The target was a bacterial DUF3168 domain-containing protein.

Target sequence: MLTRQQHLDAFLALVKAANTGVPDDEVDVWDGEDLTLNPDAAFPHIAVSLDRISNGPPLEAGADTHEATYLYDVLVFTETDDFGDGQTRALTILDALEAHLTTSSIDGRRVRMVGDEELMAAHRGRYCYAQSYAVPALVSR

Starting minibinder sequence: MLSILEIVKLLYRKAREAVERGVSESDLEEIVEEVLAEHVENFNGDPGLVEFYLGFAQWFYRRFKR

Computed backbone of the complex, before any changes:
Amino acid sequence: MLTRQQHLDAFLALVKAANTGVPDDEVDVWDGEDLTLNPDAAFPHIAVSLDRISNGPPLEAGADTHEATYLYDVLVFTETDDFGDGQTRALTILDALEAHLTTSSIDGRRVRMVGDEELMAAHRGRYCYAQSYAVPALVSR
Amino acid sequence: MLSILEIVKLLYRKAREAVERGVSESDLEEIVEEVLAEHVENFNGDPGLVEFYLGFAQWFYRRFKR
């Protein structure tokens, strides 16, 4: 069984291992407490946020172990330039993420895509799409 | 001055705080304008730029309010 931090680290590793073309240095975790000032940050960029952990009932009456679901949001930032259209780039990255993540497992449990793919924002050739992923896990206390 | 990604990360935090304080979603535009006035060089109230960052703030707000 993984700790919450270990689970997040594993999900991040899967995002980095997808063949998105986004460099590992542009795959980031957002925790809401740190404003990371990276003057060299560039598009395309991927941000990962752990949205919530939904805890279920104990597996058996009185058990110390219960099922949980980790919900991750993945944000994809792109821009249009001389080499390609930003929206096309975002959709290509989203396809690569889905293909890798949904055929992967964390601690023996399959990652699944959930909810809608959503265009969060677009302005002057810059785009951000969001997609969420759910991963079941066993948790002991 | 902040980059686009730094401003979006700041709006992530601001949206969380807004939900916690019970601020209405309709008041997010003022919050976005304040962030842009502080962190974007020569910000002049450009409605297209405000709309861009408001999209992030609203999306984060809706996620935190769930």

All structures and all verdicts on binding below came from computer prediction, not measurement.

The first candidate changed the binder's arginine 13 to aspartate and phenylalanine 56 to aspartate, and ranked far lower than the starting design, which remained the reference. No reliable pose emerged. Arg13, on the first helix, had only grazed the target, but Phe56, on the third, had rested against target Phe77, Met120, Ala121 and Cys128. Burying a charge in that nonpolar patch was probably costly.

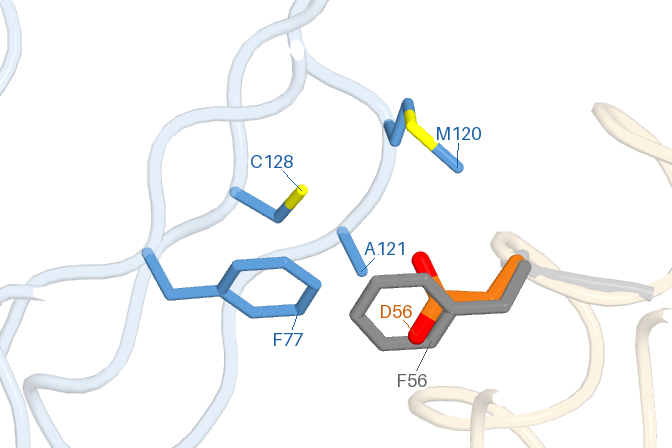
Phenylalanine 56 to aspartate, overlaid on the reference pose near target Phe77, Met120, Ala121 and Cys128, with the old side chain gray, the new orange and the target blue. Here and below, any dashes link polar atoms that lie close in one sampled model; some don't hold up in repeat predictions, and the text doesn't count them.

Substituting phenylalanine 56 to tryptophan and phenylalanine 60 to leucine gave a lower rank. Binder Phe60 had covered target Trp30, Leu75 and Met120, beside the patch under position 56. Both replacements were hydrophobic, so the trouble may have been shape, though the pose was too uncertain to tell.

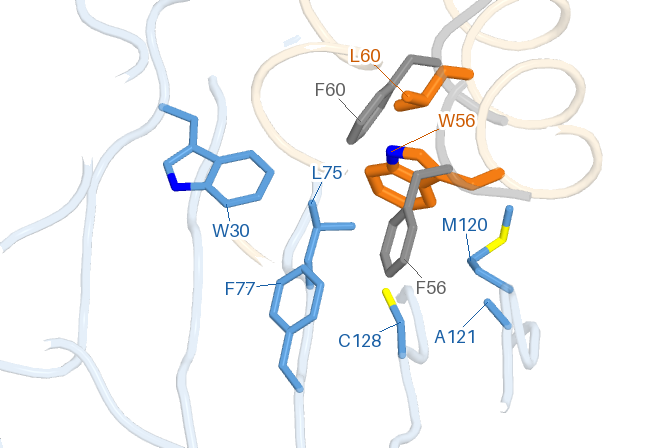
Phenylalanine 56 to tryptophan and phenylalanine 60 to leucine, with target Trp30, Leu75, Phe77 and Met120.

With glutamate 6 to aspartate and phenylalanine 60 to glutamate, the candidate ranked far lower and could not be placed confidently. Binder Glu6 had leaned on target Leu37, and aspartate merely shortened it. The likelier culprit was the carboxylate at 60, where a ring had met hydrophobic residues.

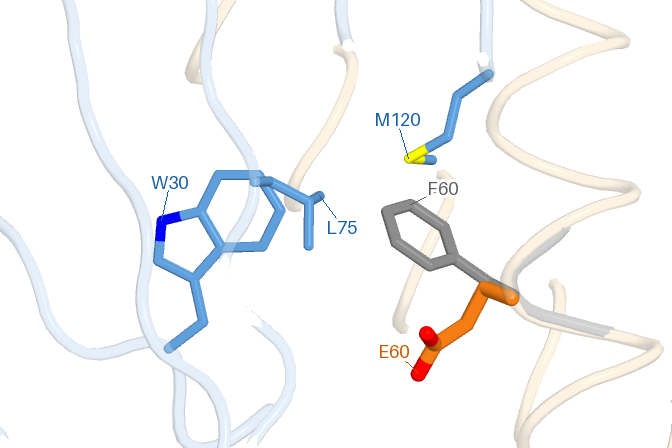
Phenylalanine 60 to glutamate, overlaid on the reference pose near target Trp30, Leu75 and Met120.

Leucine 5 to proline with lysine 9 to valine ranked lower, again without a dependable pose. Binder Leu5 had nestled among target Ala41, Phe43, His45 and Phe77, while Lys9 had touched target Trp30 and formed a salt bridge with Asp28. Valine could not keep that bridge, and proline may have distorted the first helix.

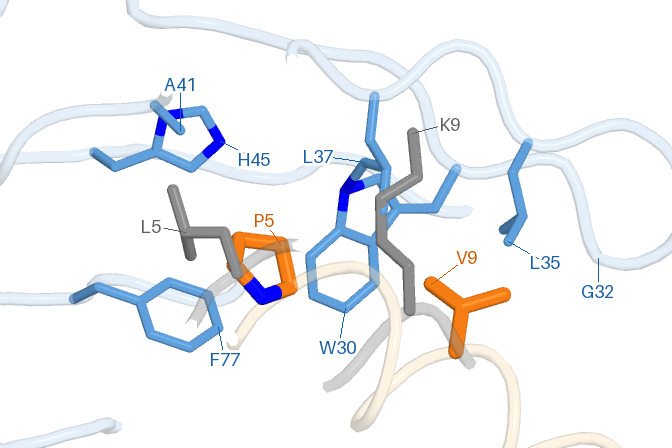
Leucine 5 to proline and lysine 9 to valine, with target Trp30, Leu37, Ala41, His45 and Phe77.

The next candidate combined lysine 9 to arginine, phenylalanine 60 to lysine and arginine 63 to methionine. It ranked far lower, with no trustworthy placement. Position 9 kept its charge, but position 60 gained one facing nonpolar surface. Methionine also could not reproduce binder Arg63's salt bridges to target Asp51 and Asp73 or its hydrogen bond to Ser132.

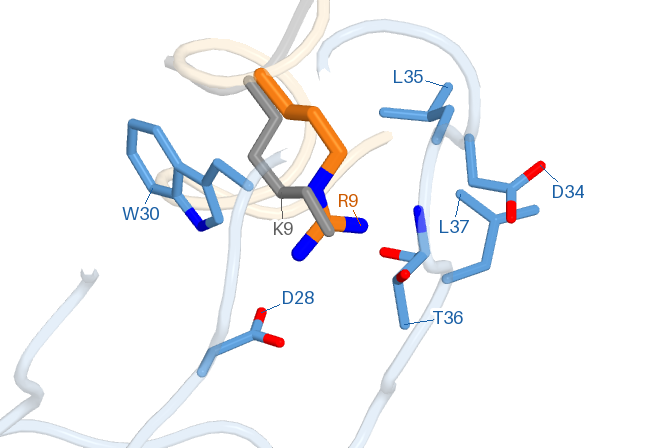
Lysine 9 to arginine, overlaid on the reference pose near target Asp28 and Trp30.

Isoleucine 4 to threonine, glycine 48 to glutamate and glycine 55 to aspartate together ranked higher and became the reference. Binder Thr4 still touched target Phe43, and now hydrogen-bonded to Arg126, which isoleucine had only pressed against. Binder Glu48 traded a backbone hydrogen bond to target His123 for a salt bridge to Arg124, while Asp55 scarcely reached the target. Polar partners for these arginines plausibly helped, as might removing two flexible glycines from a helix.

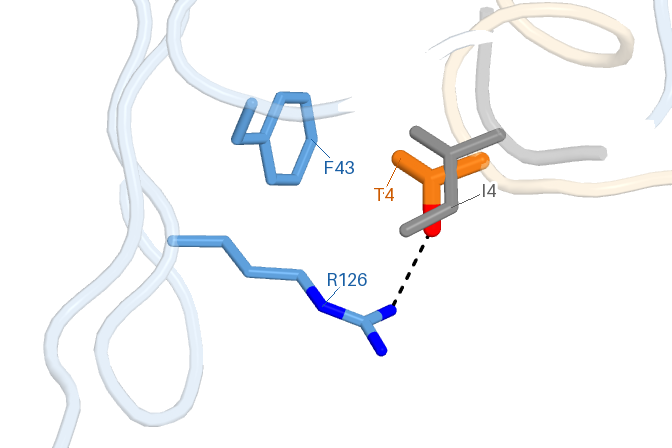
Isoleucine 4 to threonine, with target Phe43 and Arg126.

The rank was essentially unchanged by glutamate 6 to glutamine, lysine 9 to alanine and arginine 16 to lysine, so the reference stayed. Binder Gln6 kept target Leu37 but lost Asn38 and Pro39. Binder Ala9 gave up a hydrogen bond to the backbone of target Thr36 and lay against Trp30, Leu35 and Leu37, while Lys16 added a salt bridge to target Glu33. Gains and losses perhaps cancelled.

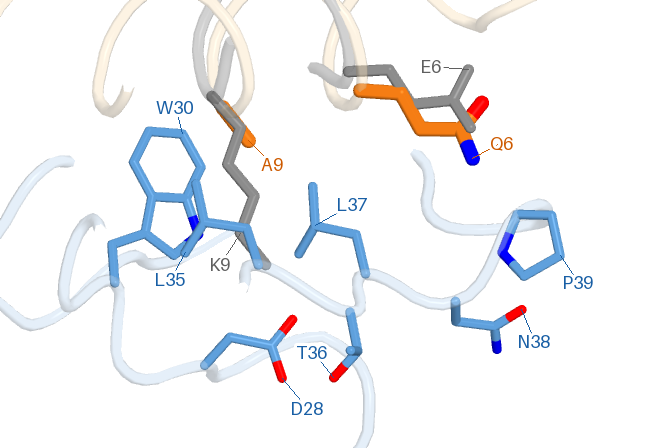
Lysine 9 to alanine and glutamate 6 to glutamine, with target Trp30, Leu35, Thr36, Leu37 and Pro39.

A candidate carrying leucine 5 to methionine, phenylalanine 60 to lysine and arginine 63 to isoleucine ranked far lower. Its pose was unresolved. Methionine was a mild change for the pocket around binder position 5, but the other substitutions again aimed a charge at target Leu75 and Met120 and removed the partner of target Asp73.

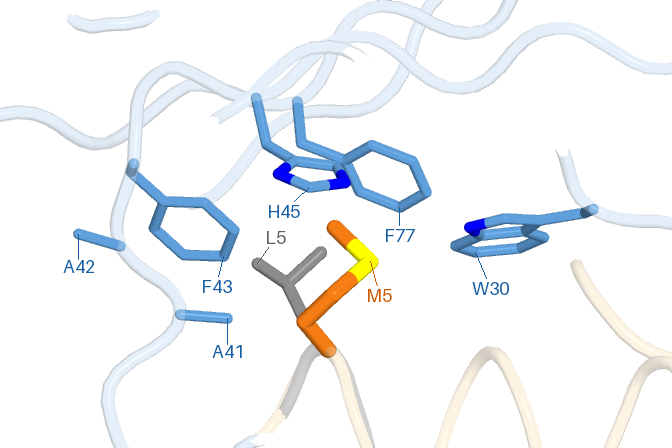
Leucine 5 to methionine, overlaid on the reference pose near target Ala41, Phe43, His45 and Phe77.

Changing arginine 13 to tyrosine, arginine 16 to asparagine and phenylalanine 52 to leucine also ranked far lower. In the reference, binder Arg13 had touched target Leu35, Arg16 had hydrogen-bonded to the backbone of target Asp31, and Phe52 had spread across target Ala121, Ala122 and His123. The shorter side chains at 16 and 52 may have lacked reach, but no credible pose showed this.

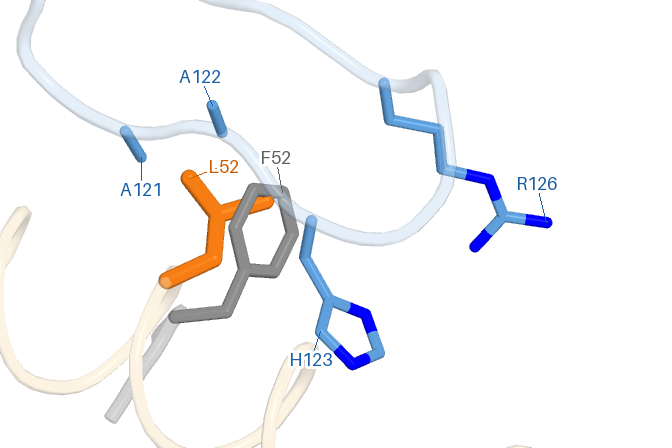
Phenylalanine 52 to leucine, overlaid on the reference pose near target Ala121, Ala122 and His123.

Leucine 2 to phenylalanine, threonine 4 to arginine and arginine 13 to leucine produced a far lower rank and an uncertain placement. Binder Leu2 and Arg13 had rested on target Leu37 and Leu35, respectively. Arginine at 4 would have brought a positive charge toward target Arg126, threonine's hydrogen-bonding partner, making repulsion one possible explanation.

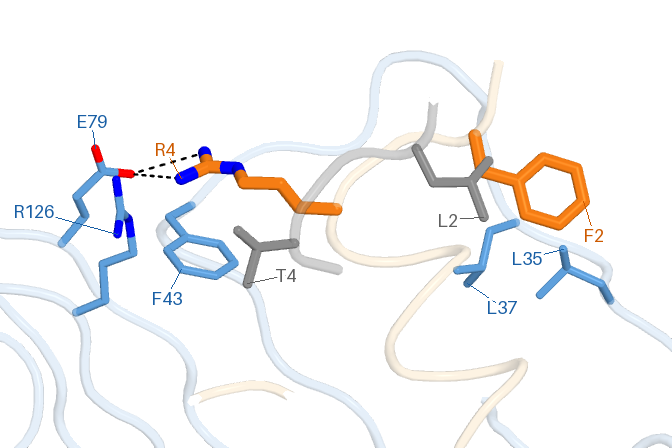
Threonine 4 to arginine and leucine 2 to phenylalanine, with target Leu37, Phe43 and Arg126.

Phenylalanine 56 to tyrosine with arginine 66 to alanine ranked about level with the reference and was not kept. Binder Tyr56 held only target Met120 from phenylalanine's patch, and Ala66 lost a backbone hydrogen bond to target Arg52. New packing of binder Tyr12 on target Ser49 and Leu75 may have compensated.

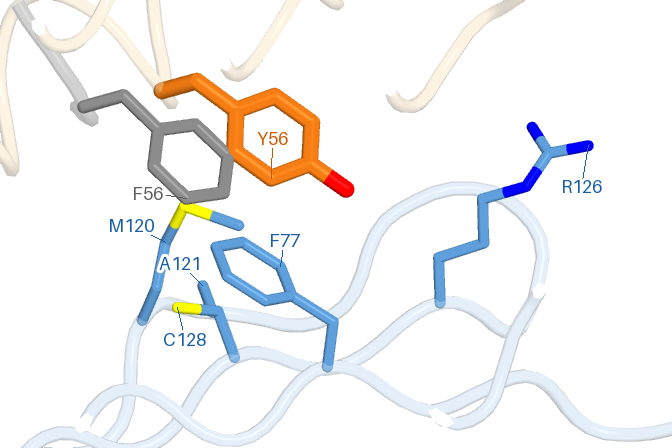
Phenylalanine 56 to tyrosine, with target Phe77, Met120, Ala121 and Cys128.

Valine 8 to isoleucine with lysine 9 to alanine ranked higher, and both substitutions entered the reference. Binder Ile8 met target Trp30 and Phe77 as valine had, with an extra carbon, while Ala9 kept Trp30 but lost the bond to target Thr36. The binder shifted, bringing its Leu5 onto target Trp30 and its Tyr12 onto target Ser49 and Leu75. Alanine 9 had appeared before without a net gain, which hinted at a role for isoleucine, though neither was tested alone.

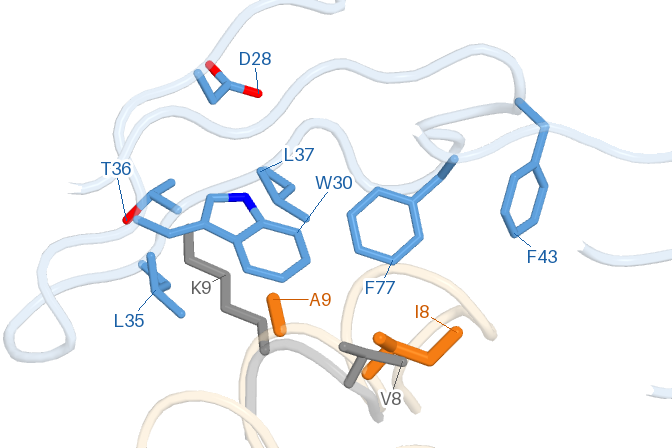
Valine 8 to isoleucine and lysine 9 to alanine, with target Trp30, Thr36 and Phe77.

The candidate with arginine 16 to tyrosine and arginine 63 to histidine ranked far lower. Binder Arg16 had hydrogen-bonded to target Ser49, whereas tyrosine made no lasting contact. Binder Arg63 had formed salt bridges with target Asp73 and Glu118 and a hydrogen bond with Ser132. Histidine, shorter and mostly neutral, managed only a hydrogen bond to Asp73, suggesting that this acidic patch needed length and charge.

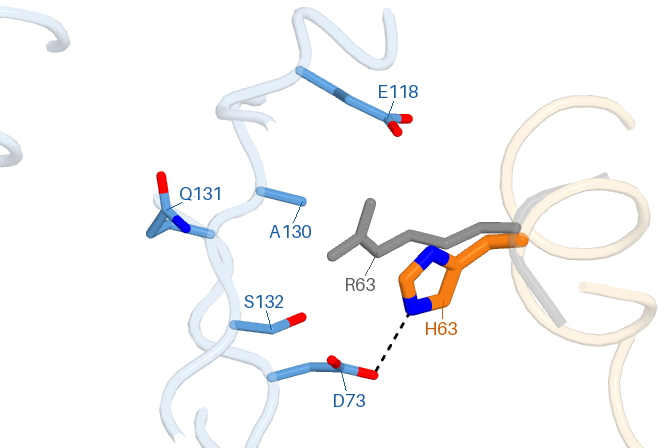
Arginine 63 to histidine, with target Asp73, Glu118 and Ser132.

A lower rank followed from alanine 9 to phenylalanine and arginine 66 to tyrosine. Binder Phe9 reached beyond target Trp30 to Thr36 and Leu37, but binder Leu5 left target Trp30 and Tyr12 left target Leu75, as though the ring had displaced the helix. Binder Tyr66 also lost arginine's salt bridge to target Glu118.

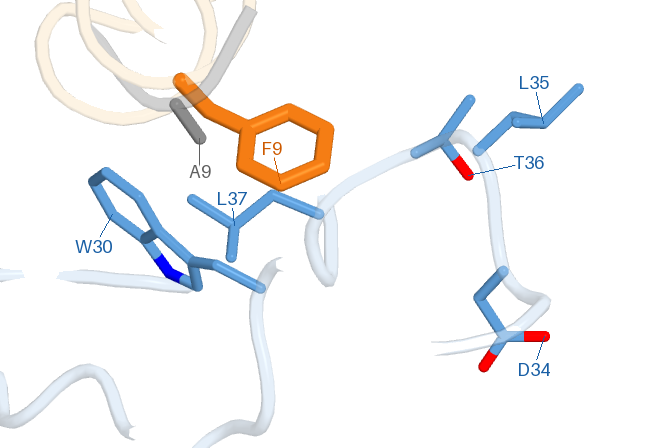
Alanine 9 to phenylalanine, with target Trp30, Thr36 and Leu37.

Tyrosine 12 to serine, glutamate 48 to aspartate and phenylalanine 64 to glycine ranked lower. Binder Tyr12 had covered target Trp30, Ser49 and Leu75, but serine only brushed Trp30. Binder Asp48 preserved the salt bridge to target Arg124, and Phe64 had been peripheral. The missing ring at 12 was the likeliest cost, although glycine may also have loosened the third helix.

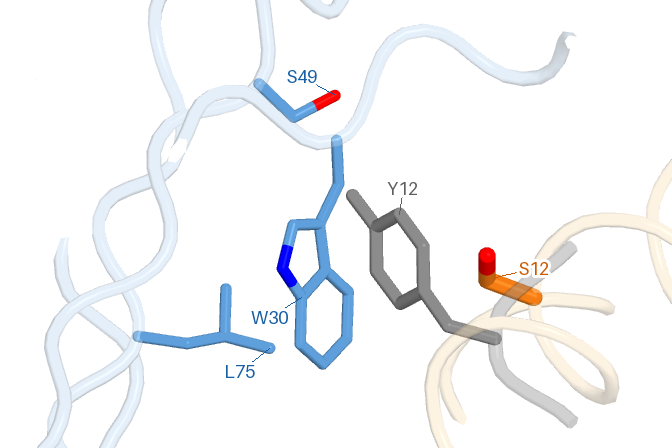
Tyrosine 12 to serine, with target Trp30, Ser49 and Leu75.

Glutamate 6 to glutamine, tyrosine 12 to phenylalanine and phenylalanine 56 to leucine ranked far higher, making this candidate the reference. The pose shifted, and binder Gln6 moved from target Leu37 to Pro39. Binder Phe12 lay on target Trp30, Gly32 and Ser49, without tyrosine's hydrogen bond to Ser49. Binder Leu56 exchanged target Phe77 for Ala121 and Cys128 while keeping Met120, and Thr4 regained its hydrogen bond to target Arg126. Slimmer nonpolar side chains may have let the helices settle better, but credit could not be divided.

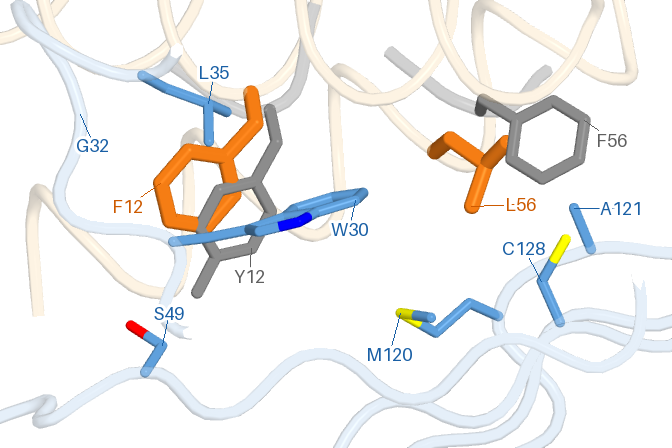
Tyrosine 12 to phenylalanine and phenylalanine 56 to leucine, with target Trp30, Gly32, Ser49, Met120, Ala121 and Cys128.

Glutamate 33 to isoleucine, asparagine 42 to glycine and leucine 56 to histidine ranked lower. Binder positions 33 and 42 had no persistent target contact before or after, and His56 touched the same target residues as leucine. The contacts thus left the drop unexplained; histidine's polarity or effects on the binder's fold were possible causes.

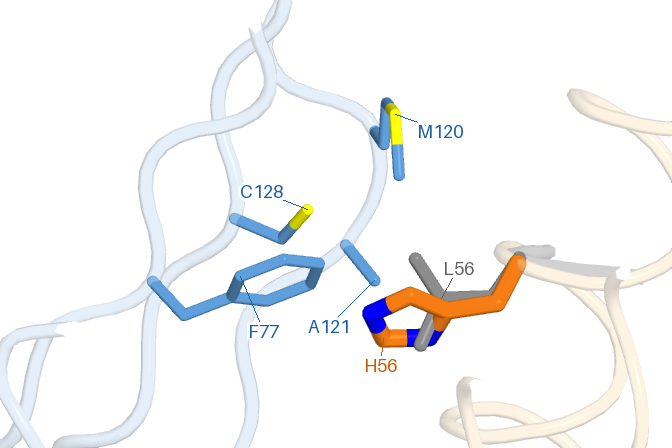
Leucine 56 to histidine, with target Met120, Ala121 and Cys128.

With leucine 5 to tryptophan, glutamine 6 to tryptophan and leucine 56 to valine, the candidate ranked far lower. Binder Trp5 gained target Leu37 but lost Phe77, and Trp6 went from target Pro39 to Leu37. Binder Val56 only skimmed leucine's patch, and Thr4 lost its bond to target Arg126. Too much bulk on one helix and too little on the other probably spoiled the fit.

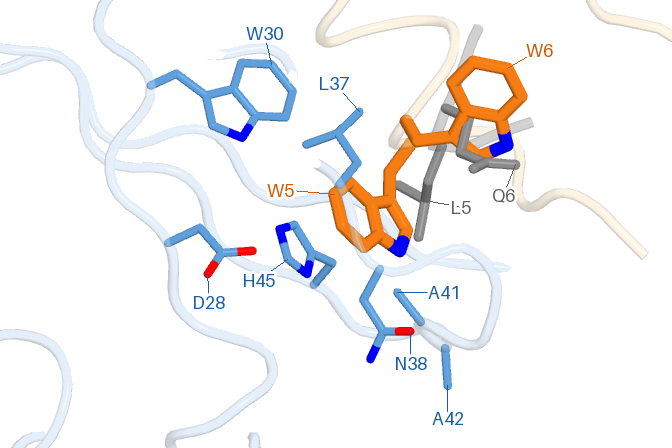
Leucine 5 to tryptophan and glutamine 6 to tryptophan, with target Leu37, Ala41, Ala42 and His45.

The best design was therefore the reference carrying Thr4, Gln6, Ile8, Ala9, Phe12, Glu48, Asp55 and Leu56. It ranked far higher than the start, with a confidently modelled interface.

Final sequence: MLSTLQIIALLFRKAREAVERGVSESDLEEIVEEVLAEHVENFNGDPELVEFYLDLAQWFYRRFKR

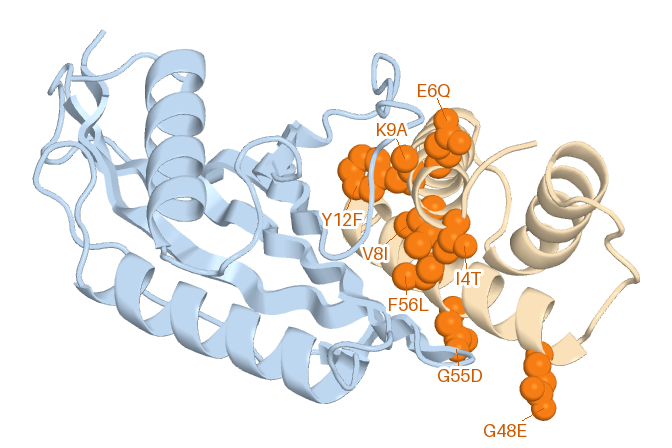
The final complex, with the target pale blue, the binder pale orange and side chains that differ from the start as orange spheres.

Although substitutions were always tested in groups, the predictions favored a well-fitted hydrophobic center with polar edges. On the binder's first helix, that meant leucine at 5 against target Phe43, His45 and Phe77, with isoleucine at 8, a small alanine at 9 and phenylalanine at 12 around target Trp30. Threonine at 4 supplied a partner for target Arg126.

On the binder's third helix, they favored phenylalanine at 52 over target Ala121 to His123 and leucine at 56 against target Met120 and Cys128. Binder Trp59, never varied, covered target Leu75 and Met120. Phenylalanine at 60 appeared worth keeping despite having no steady contact in the final model, and arginine at 63 paired with target Asp51 and Asp73. The predictions disfavored charge at binder positions 56 and 60, proline or tryptophan at 5, arginine at 4, a bulky ring at 9, very short side chains at 12 and 56, and the loss of arginine at 63.